# Designing an antibody against a DUF302 domain-containing protein

The target is a DUF302 domain-containing protein from unclassified Gammaproteobacteria: MLFCLLPNSVLAENIDAQFKPLKTGGAWVYSVKAEFDDVKDSVVEAIESRGMVISYVSHAESMLARTASTIGGKVVYSDAEVLLFCKANLAHRLVEANPHNLVLCPYAMSVYALADEPARIYVGIRAPQTKVAEYRAVHDLLVGVIVEALAEQ

The starting antibody Fv, with each chain numbered sequentially: VH: QVQLVQSGAEVKKPGASVKVSCRASGYTFDFYAISWVRQAPGQGLEWMGWIEQHSGKTDYSQKLQGRVTMTTDTSTNTVYMELRTLQSDDTAVYYCARASYYYGPGGPYIRITVWGQGTTVTVSS VL: DVVMTQSPLSLPVTLGQPASISCRSSQSLLDSSGIILLNWFQQGPGQSPRRLIYKVPYRSSGVPDRFSGSGSGTDFTLKISRVEAEDVGVYYCMQSLGARITFGGGTKVEIK

All structures and outcomes here are computational predictions, and none has been tested experimentally.

## 1. What does light S60N do?

With light S60N, the antibody is expected to be a much weaker binder. The serine, in CDR-L2, only grazes target E35, yet with asparagine there is no reliable pose. The site may lack room for a larger side chain, though so faint a contact does not explain the drop. The starting design remains the parent.

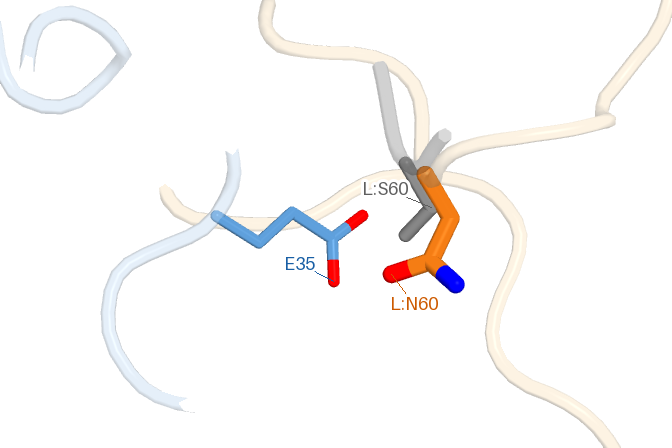
Light S60N beside target E35, with the old side chain gray, the new one orange and target residues blue. Each close-up shows one of several predicted models, with close polar atoms joined by dashes; a bond that most other predictions lack is treated as absent in the text.

## 2. How do heavy D30N and Y102R fare with light S61R and I101T?

Together they are expected to make a stronger binder, which becomes the parent. Heavy Y102, in CDR-H3, lay against target E61, Y77, S78 and D79 and hydrogen-bonded to the Y77 backbone. Arginine instead rests on target F36 and forms salt bridges with D37, D79 and E81, although it sits near the like-charged K40. Light R61 keeps the serine's backbone hydrogen bond to target E35 and adds a salt bridge with D38.

Heavy 30 and light 101 make no lasting contact before or after. Elsewhere, heavy F31 gains packing on target K40, while heavy Y32 and light K55 lose hydrogen bonds to the target backbone. Positive charge plausibly suits this acidic surface, but no single mutation can take the credit.

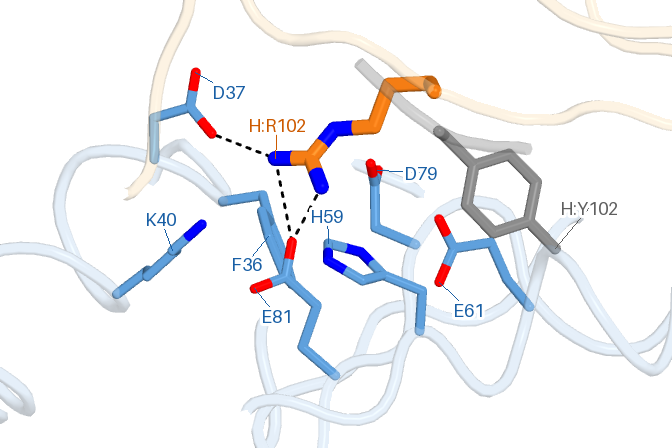
Heavy Y102R with target F36, D37, K40, H59, E61, D79 and E81.

## 3. What happens with heavy T28H?

Heavy T28H is expected to give a stronger binder and is carried forward. The threonine in CDR-H1 hydrogen-bonded to target E48. Histidine keeps that bond and also leans on V44 in the same helix, so the gain may come from covering a hydrophobic spot while retaining a polar partner. Meanwhile, heavy Y103 gains a backbone hydrogen bond to target S62, and heavy R102 loses its salt bridge with D37.

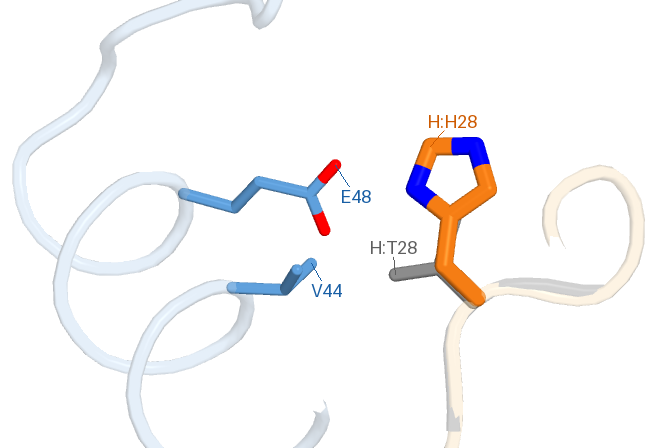
Heavy T28H with target V44 and E48.

## 4. Does heavy T113S make a difference?

Predicted binding is about the same with heavy T113S. This CDR-H3 threonine just brushes target D37, and serine has no persistent contact. Heavy R102 regains its salt bridge with D37, to no evident benefit. The lost methyl group seems to matter little, and the parent stays.

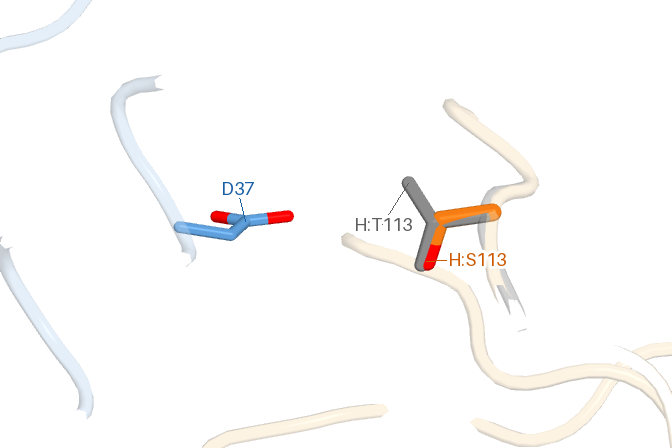
Heavy T113S near target D37.

## 5. What comes of heavy R98W?

A much weaker binder is expected from heavy R98W, so it is dropped. The arginine at the base of CDR-H3 forms a salt bridge with target D41, whereas the tryptophan variant cannot be placed with confidence. Replacing a flexible, charged side chain with a bulky, neutral ring probably costs that pairing and may also crowd the loop.

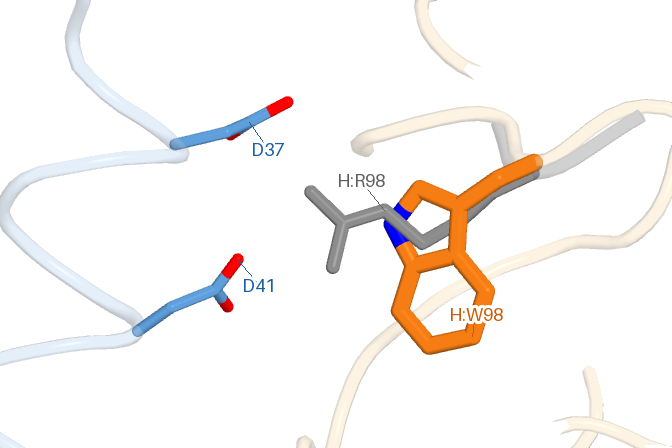
Heavy R98W, laid onto the parent's pose, with target D37 and D41.

## 6. What about heavy Y32H, Y103E, R111K and T113S together?

This combination is expected to be a far weaker binder, and the parent is kept. No dependable pose emerges. In the parent, heavy Y32 packs against target D37, K40 and D41 and hydrogen-bonds to D41. Heavy Y103 contacts target S62, and heavy R111 forms salt bridges with D37 and D79.

Histidine has less reach than tyrosine, glutamate brings negative charge to an acidic surface, and lysine spans carboxylates less readily than arginine. Any of these could contribute, while T113S was neutral alone.

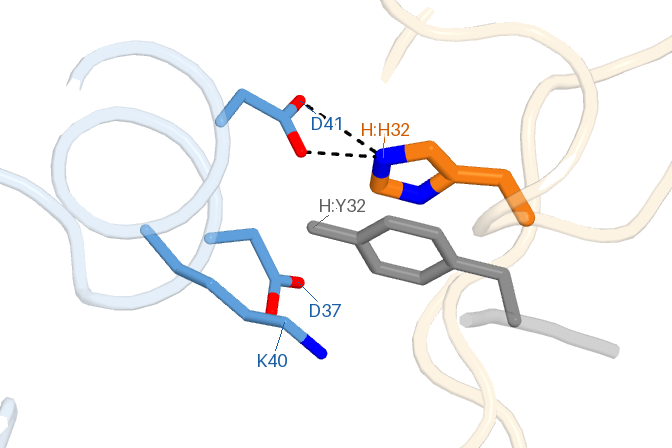
Heavy Y32H with target D37, K40 and D41.

## 7. How does heavy Y103N compare?

The heavy Y103N variant is expected to bind about as well as the parent, which stays. Asparagine gives up the tyrosine's packing on target S62 but preserves the backbone hydrogen bond to it. That bond needs no particular side chain, and the ring apparently adds little.

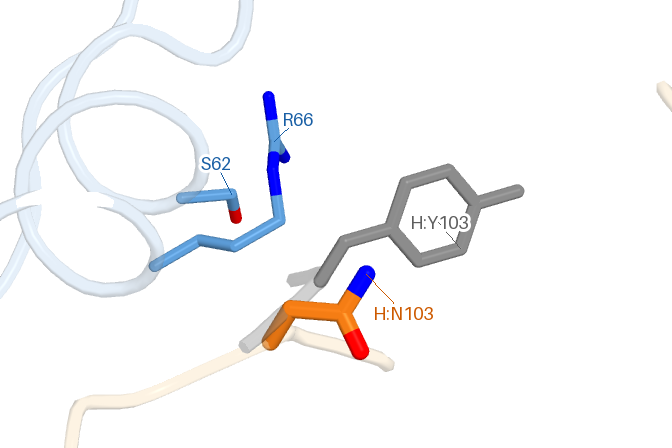
Heavy Y103N with target S62 and R66.

## 8. Where do heavy H28N and R102Y lead with light S33D and K55Q?

They are expected to yield a much weaker binder and are set aside. The antibody adopts a different pose. Heavy 28 leaves target V44 and E48 to pack on A151 and hydrogen-bond to its backbone. Heavy 102 trades a salt bridge with target D79 for packing on R50. Light 33 moves from target V75 to a salt bridge with K87, and light 55 leaves D79 and P118 for S49.

Removing positive partners of target D79 while adding an aspartate may undermine the original site, though the mutations' effects cannot be separated.

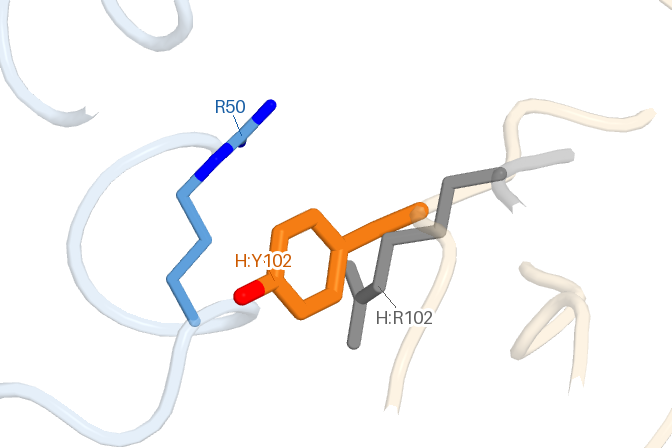
Heavy R102Y near target R50, with the parent laid onto the new pose.

## 9. What is the effect of heavy Y32K?

Heavy Y32K is expected to be a much weaker binder, leaving the parent unchanged. The variant has no convincing pose. Lysine might look like a good partner for target D37 and D41, but the tyrosine it replaces also lies against the positive K40. The site probably favors a broad ring with a well-placed hydroxyl over simple charge matching.

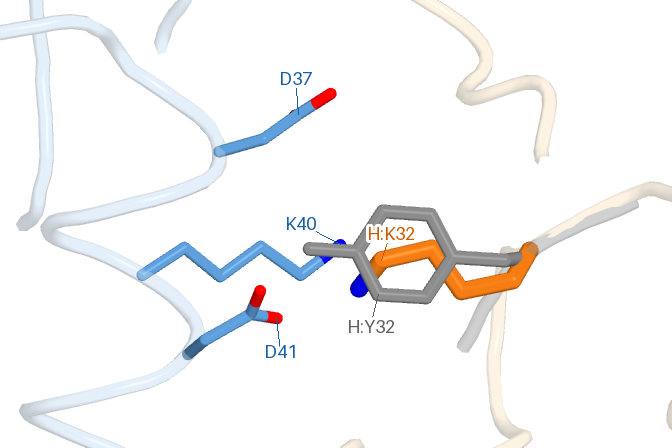
Heavy Y32K, laid onto the parent's pose, with target D37, K40 and D41.

## 10. How does heavy S100A turn out?

Essentially no change in binding is expected from heavy S100A, and it is not adopted. This CDR-H3 serine hydrogen-bonds to target D37, which alanine merely skims. The backbone bond from heavy Y103 to target S62 also disappears. Heavy Y32 and R111 already engage D37, which may make the hydroxyl dispensable.

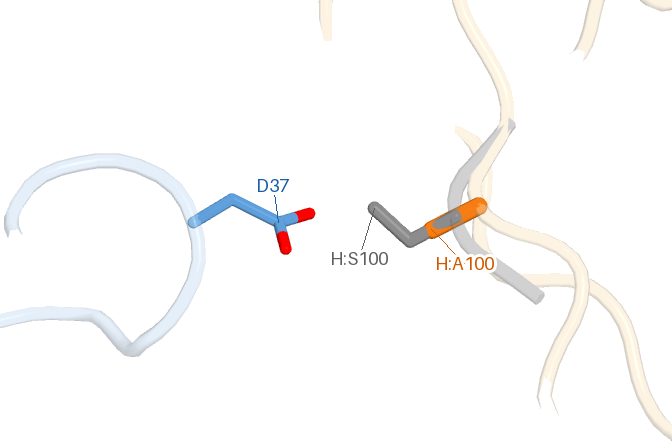
Heavy S100A beside target D37.

## 11. What does heavy R102D change?

With heavy R102D, we get what is expected to be a weaker binder, so the arginine stays. A salt bridge with target D79 gives way to two negative charges close together. Repulsion is the likely cause. This supports positive over negative charge here, without showing how much Y102R contributed in round 2.

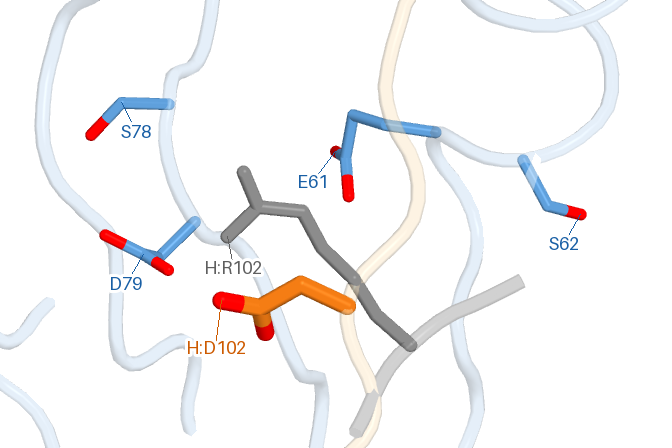
Heavy R102D with target E61, S62, S78 and D79.

## 12. Does light S33K matter?

Light S33K leaves expected binding roughly level, and the parent stands. The CDR-L1 serine sits against target V75, but lysine hardly reaches it. Heavy R102 gains packing on target D79, while the contacts of heavy Y103's backbone with S62 and of light I35 with S78 drop away. The new charge finds no salt bridge, perhaps explaining the lack of benefit.

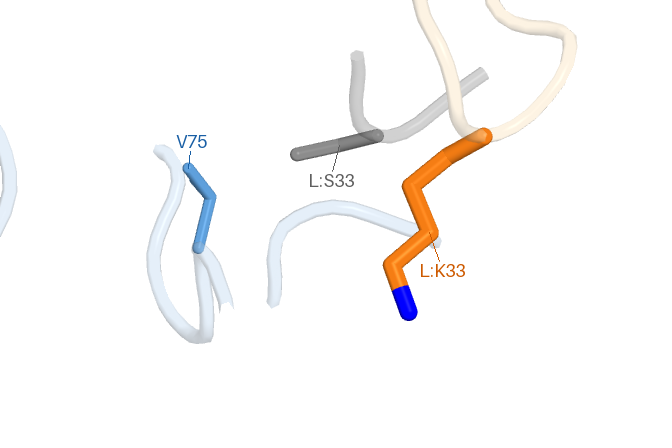
Light S33K near target V75, with the parent laid onto the new pose.

## 13. What follows from light P57S?

The result of light P57S is expected to be a stronger binder, and it becomes the parent. Neither residue at this CDR-L2 position holds a contact with the target. Elsewhere there are only losses: heavy Y32's packing on target K40, heavy Y103's backbone bond to S62 and light I35's packing on S78. Removing proline may let the loop settle differently, but the contacts do not explain the gain.

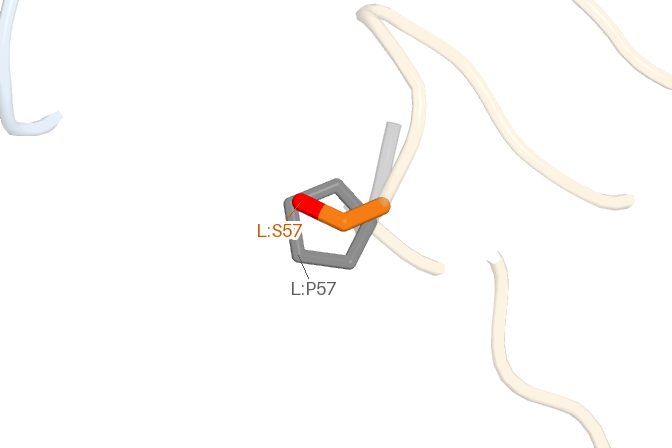
Light P57S, with no target residue close enough to draw.

## 14. How do heavy Y32H and Y109W combine with light S60E and R61T?

A far weaker binder is expected from this set, so it is discarded. No trustworthy pose is found. In the parent, heavy Y32 packs on target D37 and D41 and hydrogen-bonds to D41, while light R61 engages E35 and D38. Heavy Y109 and light S60 only graze target S78 and E35, respectively.

Threonine cannot keep the D38 salt bridge, and glutamate could repel target E35. Other mutations at heavy 32 and light 60 were damaging alone, so there are several suspects.

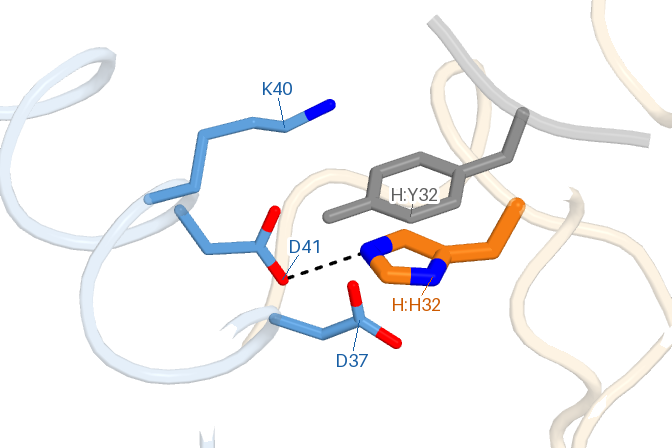
Heavy Y32H with target D37, K40 and D41.

## 15. What happens with heavy R111F?

Heavy R111F is expected to make a weaker binder and is not kept. The CDR-H3 arginine forms salt bridges with target D37 and D79, whereas phenylalanine makes no lasting contact. Heavy R102 picks up D37 and light K55 picks up D79, but R102 loses target E61 and heavy Y103 loses R66. Neighboring charges apparently cannot fully replace an arginine between these aspartates.

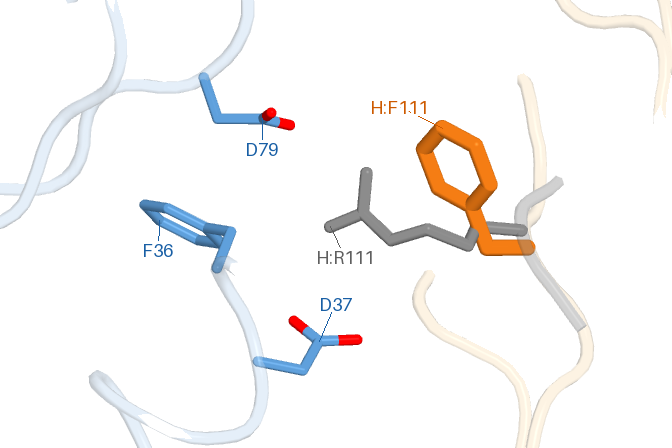
Heavy R111F with target F36, D37 and D79.

## What does this target want from a binder?

The best design comes from round 13 and is expected to be a much stronger binder than the start. It carries heavy T28H, D30N and Y102R with light P57S, S61R and I101T, and its interface is predicted with confidence.

Its sequence: VH: QVQLVQSGAEVKKPGASVKVSCRASGYHFNFYAISWVRQAPGQGLEWMGWIEQHSGKTDYSQKLQGRVTMTTDTSTNTVYMELRTLQSDDTAVYYCARASYRYGPGGPYIRITVWGQGTTVTVSS VL: DVVMTQSPLSLPVTLGQPASISCRSSQSLLDSSGIILLNWFQQGPGQSPRRLIYKVSYRSRGVPDRFSGSGSGTDFTLKISRVEAEDVGVYYCMQSLGARTTFGGGTKVEIK

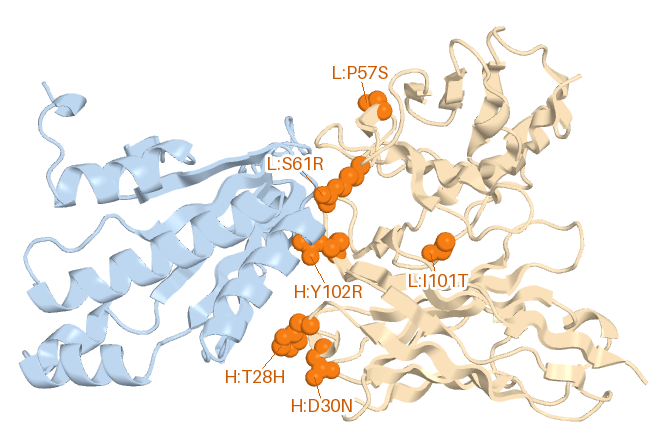
The final complex, with the target pale blue, the antibody pale orange and side chains that differ from the start as orange spheres.

The predictions favor arginines facing the target's acidic residues: heavy R98 at D41, heavy R111 at D37 and D79, and heavy R102 at E61, D79 and E81. Light R51 and R61 extend the pattern to target E35 and D38, though neither was tested alone.

Along the target helix, they favor rings: tyrosine at heavy 32 against D37 and D41, and histidine at heavy 28 against V44 and E48. Heavy F31, never varied, covers target V44, I54 and V57. Serine is preferred at light 57 and 60, for reasons the contacts leave unclear, while heavy 100, 103 and 113 and light 33 tolerate the single mutations tried.

The predictions argue against negative charge at heavy 102, aromatic replacements for heavy R98 or R111, and a larger side chain at light 60. Even on this acidic surface, they also disfavor trading heavy Y32 for lysine.